# Nanobody substitutions against a stress-response A/B barrel protein

The nanobody covered a surface of helices and neighbouring β-strands, mixing charged and hydrophobic side chains, on a stress-response A/B barrel domain-containing protein from Verrucomicrobiota. All structures and effects on binding were predicted computationally, not measured.

Target sequence: MVHHVVLFKLKPEVTPARIEEMMMNTRMQLLKIPEVLSIKCGKRIDPELPWPFFIAIDFESMDKFEIFREDPIQVKFMEEVIKPNTADSLSLDFEMDPGKDVRFS

Starting nanobody: QVQLVESGGGLVRPGGSLRLSCAASGSIFRRFALGWYRQAPGKQRELVARIRSDGWTFYADSVKGRFTISRDNAKNAVYLQMNSLKPEDTAVYYCNARDEQKPFEQYWGQGTQVTVSS

Here is the predicted structure of the unmutated complex.
């Protein structure tokens, strides 16, 4: 299983309301893509720290991730929702160890 | 800036072979994924093959078993070996380099025509 994480630096003009729109569009648009197993996105709790927005998506394999990347929905989403609001991004791909519970107690 | 220049296109009969080459005018960064796209008249551009910096490869179903992508970092080049060509492979083929960590940082070549006909 592949865990795909993208961290974003946003343009200075992006408001909290715009970030909420980006989060809604991320879920509504990308969940339509069959290869997406799960999706999370969110805002940085401390707005003074770098990387105020993230998207995380799980795929069954690297092949499924490549198919996702070329999906017209994803391409349009990146061009219309992400790119106009983004100053920088960092994409990281991880192999997940499914079934392990990370609990602290 | 990185500039990508394709070569090796041309006219070939069905069942023939061609080898496309793409050279960077500067150096290709090690972290770039390299790929070949194609666009037939009246159709959208589609990914044909990609090779990552770690050597992992992807092929479109329509070309699996017939096409092979490779890279030569010493020569700053990426190649597409195309065997068993079909008329449906007729298109302009484009070289692409995309940063594996910064998805909006990418470069395109000018394209090279491949025509498969009798």

Numbering runs sequentially along each chain, not by an antibody scheme. Every substitution was in the binder, and each round was compared with the template, the best design up to then.

## Round 1: R50Y and F58Y

In the binder's CDR2, R50 formed salt bridges with target E66 and E70, while F58 rested against target E66 and I67. Changing both to tyrosine was expected to hurt badly. The variant could not be placed reliably, perhaps because tyrosine cannot supply arginine's positive charge.

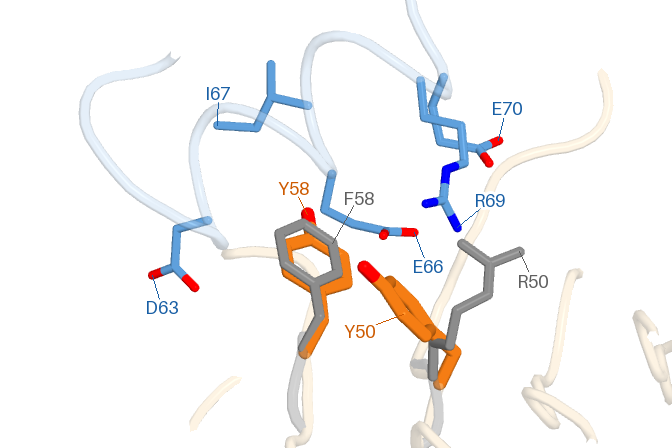
R50Y and F58Y overlaid on the template's pose near target E66, I67 and E70, with old side chains gray, new ones orange and target residues blue. Throughout, dashed lines are the polar contacts of just the one model drawn; some don't hold up in repeat predictions, and the text doesn't count them.

## Round 2: F58G and P103V

Binder F58 lay against the target helix, and P103 in CDR3 only grazed target S89 and S91. This pair was expected to hurt severely, and no dependable pose emerged. Removing the F58 ring was a plausible cause.

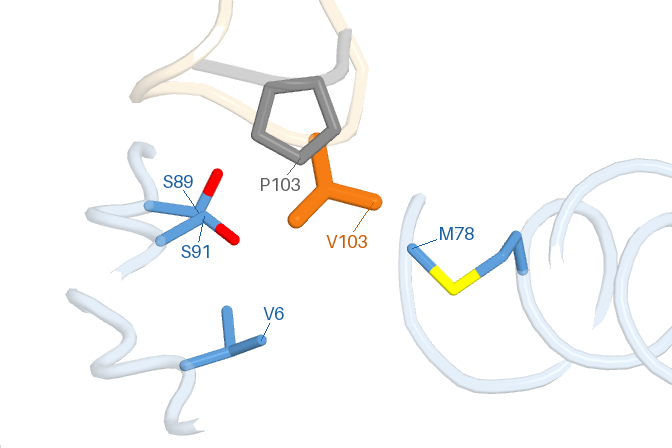
P103V near target V6, M78, S89 and S91.

## Round 3: F58N and K102Y

Alongside the F58 substitution, tyrosine replaced binder K102, which paired with target D88 and hydrogen-bonded to the S89 backbone. The substitutions were expected to hurt greatly. The pose was uncertain, but losing either the ring or the charge could have been responsible.

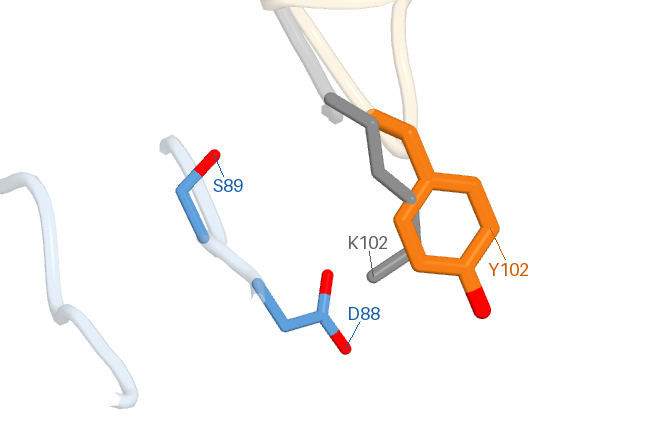
K102Y overlaid on the template's pose beside target D88 and S89.

## Round 4: F58Y and F104A

Binder F58 gained a hydroxyl, and F104, nestled against target M78, I82 and K83, was cut back to alanine. Together they were expected to hurt heavily. Again no trustworthy pose formed, possibly because alanine was too small to cover that patch.

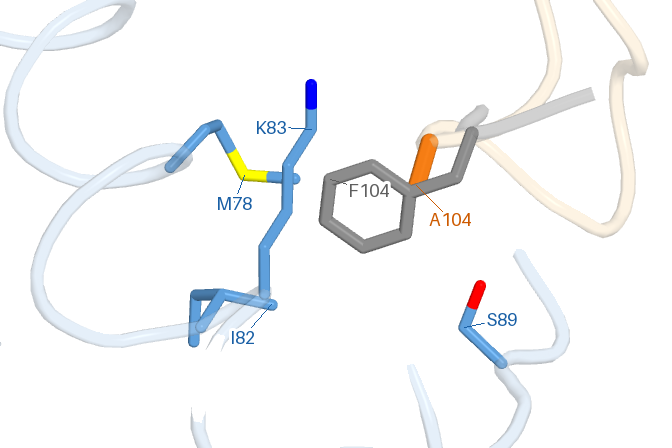
F104A near target M78, I82 and K83.

## Round 5: R50K and F104M

These substitutions kept the charge facing target E66 and E70 and a hydrophobic side chain facing M78, I82 and K83. They were expected to hurt. Binder K50 bridged only to E66, and M104 met target K83 and T86 but left M78 and I82. Charge or hydrophobicity alone apparently could not replace the original shapes.

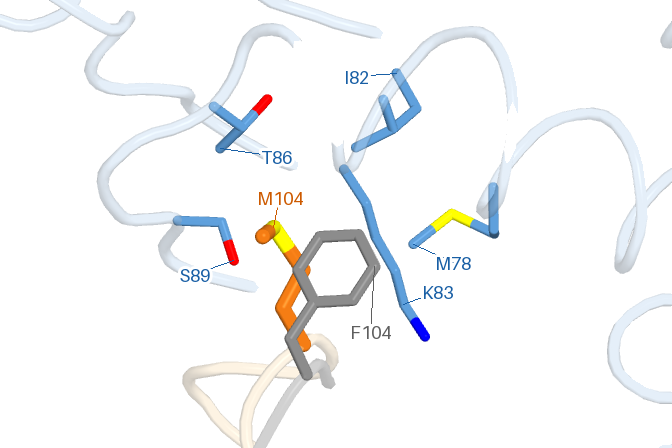
F104M near target M78, I82, K83 and T86.

## Round 6: W56F and Q101L

Binder W56 touched target M62 and D63, while Q101 touched target L90 and shared a backbone hydrogen bond with S91. The pair was expected to help and became the template. Both new residues kept those contacts, and binder P103 settled against S91, though R98 lost its salt bridge to target E70. Leucine may have suited the nonpolar L90 better, but the contacts did not clearly explain the gain.

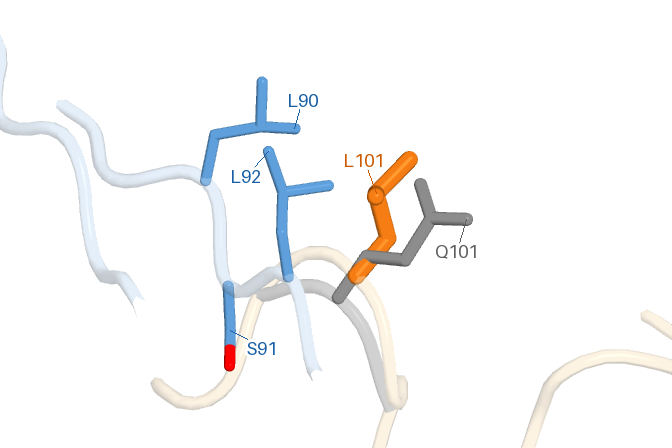
Q101L beside target L90, S91 and L92.

## Round 7: D99N and P103V

Binder D99 had no lasting target contact, and P103 leaned on target S91. Replacing them was expected to help, so both substitutions were carried forward. N99 stayed off the target, while V103 reached target V6 and M78 and made a backbone hydrogen bond to S89. Added hydrophobic burial and the backbone NH that proline lacks probably contributed. This also cast suspicion on F58G in round 2.

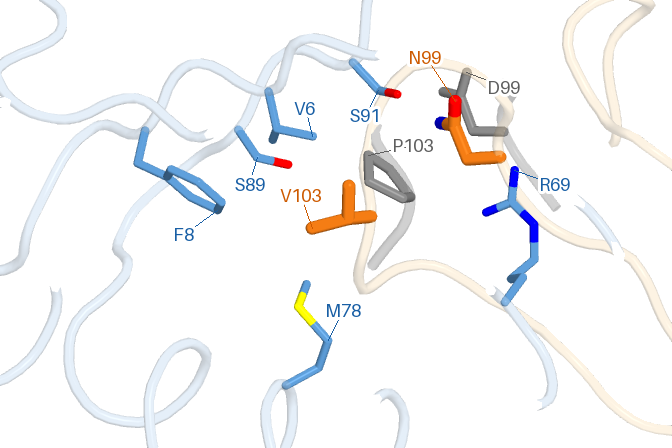
P103V and D99N with target V6, F8, R69, M78, S89 and S91.

## Round 8: R50Y and F58Y

The first round's pair returned on the current template, where binder R50 bridged target E66 and E70 and F58 touched D63, E66 and I67. It was expected to hurt substantially. Y58 retained its contacts, but Y50 merely brushed target E66 and R69, pointing to the lost salt bridges as the likelier cause.

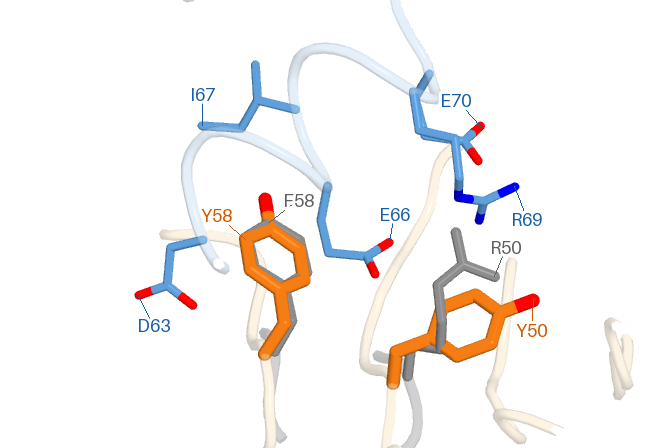
R50Y and F58Y near target D63, E66, I67, R69 and E70.

## Round 9: L101T and F104Y

Binder L101 lay against target L90, and F104 against M78, I82, K83 and T86. Making both more polar was expected to hurt. T101 kept its backbone bond to target S91 but left L90. Y104 kept most contacts and added hydrogen bonds to T86 and the I82 and K83 backbones. Those bonds may not have repaid the cost of taking a hydroxyl out of water, or the threonine may have been responsible.

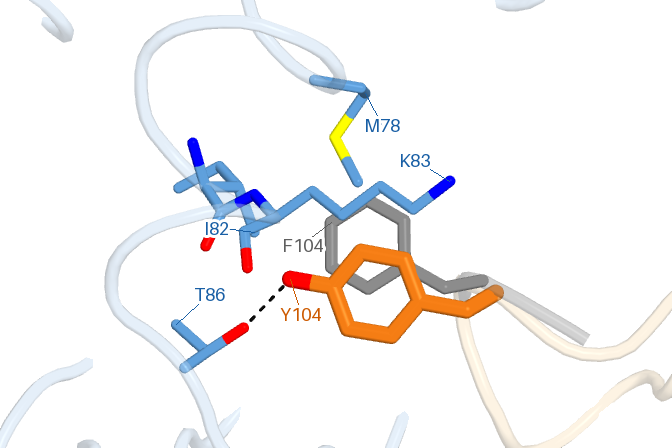
F104Y among target M78, I82, K83 and T86.

## Round 10: D54N and V103W

Binder D54 made no persistent target contact, while V103 touched target V6 and M78. These substitutions were expected to help, and the variant became the template. N54 remained clear of the target. W103 contacted target H4, V6, F65, F68, R69, Q74 and M78, with backbone hydrogen bonds to R69 and S89. Binder R52 and R98 also gained salt bridges to target E66 and E70, respectively. The indole probably filled a pocket that valine had only entered, although D54N was not tested separately.

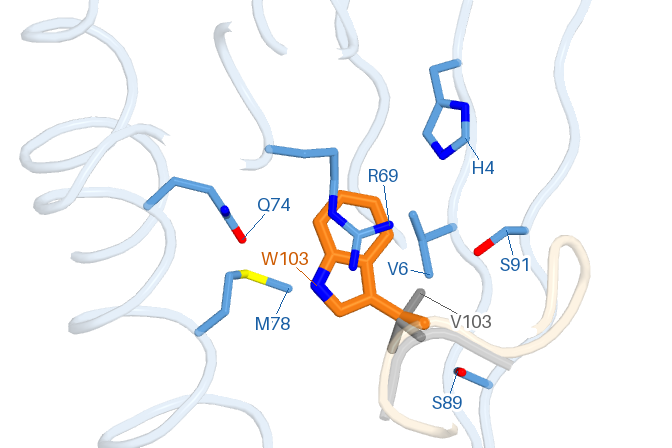
V103W among target H4, V6, R69, Q74, M78 and S89.

## Round 11: R30S and R98Y

Binder R30 in CDR1 had no stable target contact. R98 in CDR3 paired with target E70 while lying against the like-charged R69. Removing both arginines was expected to hurt a great deal. Y98 still touched R69 but lost the salt bridge, and binder W103 shifted away from target F65 and R69. The attraction to E70 had apparently mattered more than any repulsion.

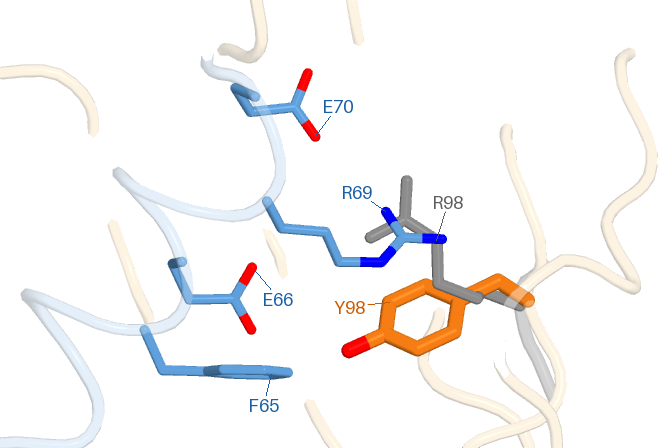
R98Y near target F65, E66, R69 and E70.

## Round 12: F56R and R98N

Binder F56 by now had no steady partner, whereas R98 bridged to target E70. This combination was expected to hurt sharply. R56 reached target M62, but N98 only skimmed R69, and binder W103 again lost target F65. A positive charge at 56 seemingly could not replace the one at 98.

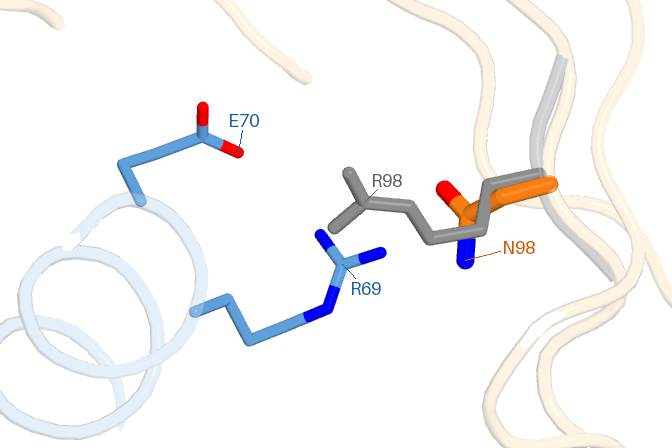
R98N near target R69 and E70.

## Round 13: R50K and W103Q

Binder R50 engaged target E66 and E70, and W103 occupied the pocket between helices and strands. The substitutions were expected to hurt. K50 again missed E70. Q103 kept target V6 and M78 and hydrogen-bonded to S91, but gave up H4, F65, F68, R69 and Q74, suggesting that it filled the pocket poorly.

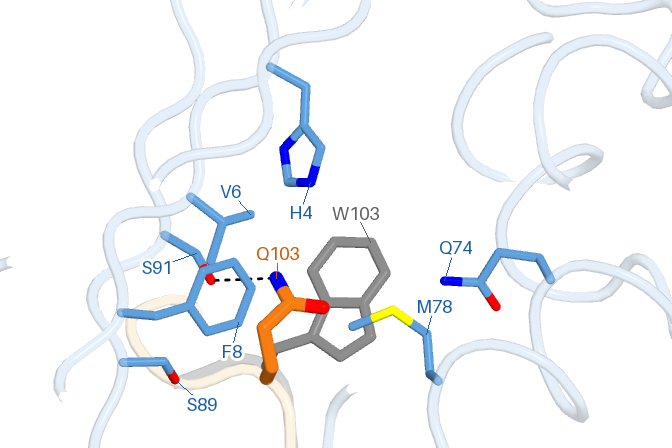
W103Q near target H4, V6, F8, Q74, M78 and S91.

## Round 14: R50H and F104H

Histidine replaced binder R50, the partner of target E66 and E70, and F104, which covered target M78, I82, K83 and T86. The change was expected to hurt considerably. H50 kept only a hydrogen bond to E66, while H104 moved to target D88 and S89. A short, mostly neutral, polar ring probably suited neither site.

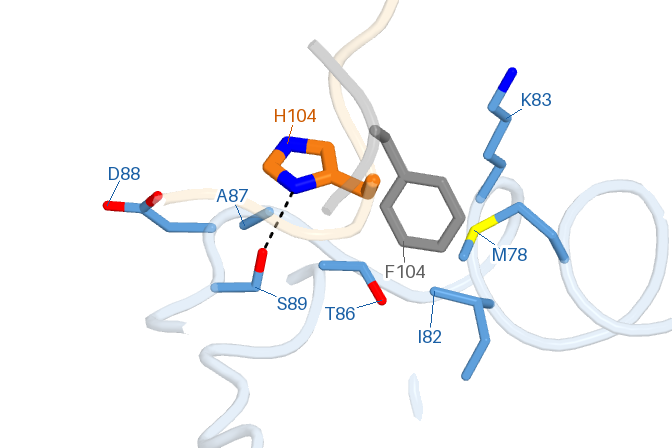
F104H near target M78, I82, D88 and S89.

## Round 15: W103V and F104N

Binder W103 sat in the pocket, with F104 on the adjoining patch around target I82. Shrinking both was expected to hurt by a wide margin. V103 touched target V6, F8 and M78, and N104 made only a hydrogen bond to T86. Reduced hydrophobic burial was the likely reason.

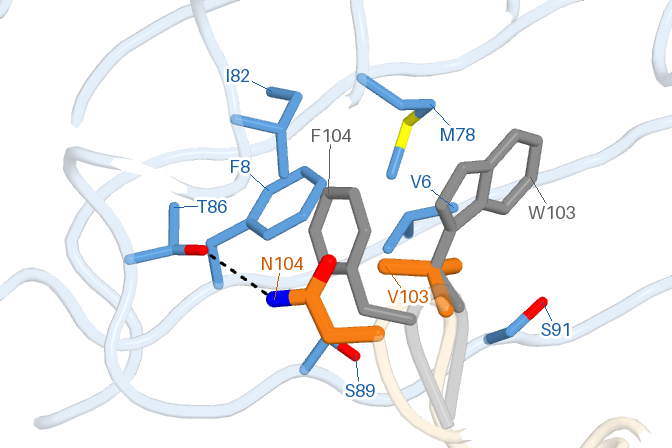
W103V and F104N near target V6, F8, M78, I82 and T86.

## Round 16: F58E and R98V

Binder F58 lay against target D63, E66 and I67, and R98 paired with E70. Replacing them was expected to hurt severely. No credible pose remained, plausibly because glutamate faced an acidic surface and valine could not form the salt bridge.

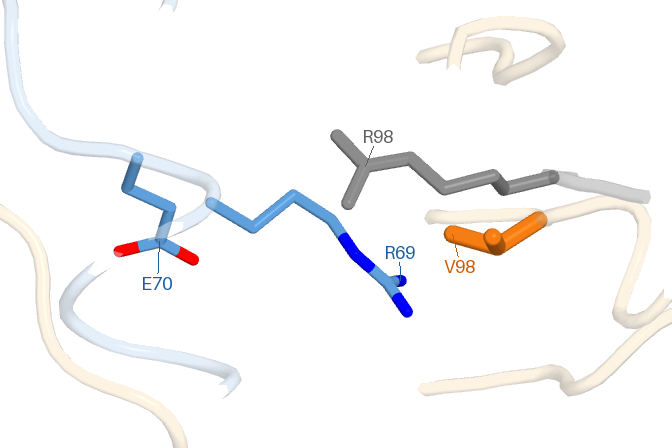
R98V near target R69 and E70.

## Final design

The round 10 variant was the best overall, with a confidently predicted interface and a large expected improvement over the start. It carried D54N, W56F, D99N, Q101L and P103W.

Final nanobody: QVQLVESGGGLVRPGGSLRLSCAASGSIFRRFALGWYRQAPGKQRELVARIRSNGFTFYADSVKGRFTISRDNAKNAVYLQMNSLKPEDTAVYYCNARNELKWFEQYWGQGTQVTVSS

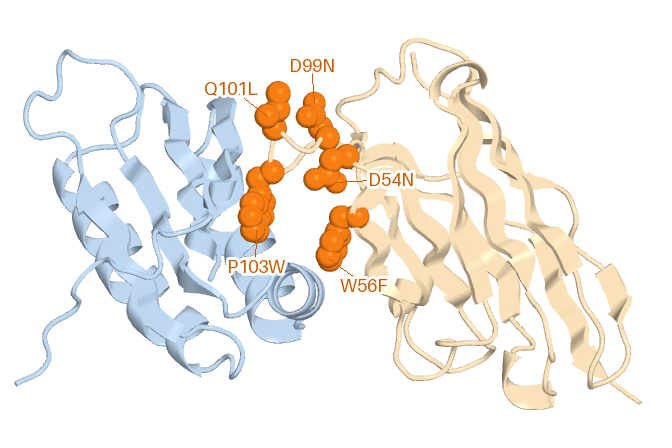
The final complex, with the target pale blue, the binder pale orange and side chains that differ from the start as orange spheres.

## What the target wants from a binder

The predictions favored arginines at binder 50 and 98, facing target E66 and E70, supported by binder R52 and framework Y37 and L47. Phenylalanine at binder 58 covered the same helix around target I67.

In CDR3, they favored tryptophan at 103 for the pocket lined by target V6, F65, F68 and M78, and phenylalanine at 104 against target M78, I82 and K83. Binder L101 held the target strand through a backbone bond to S91, and K102 paired with target D88.

The predictions argued against replacing R50 or R98, even with lysine at 50, against small or polar residues at 58, 103 and 104, and against trading hydrophobic coverage for hydrogen bonds. Because substitutions always came in pairs, these preferences for individual positions remained inferences.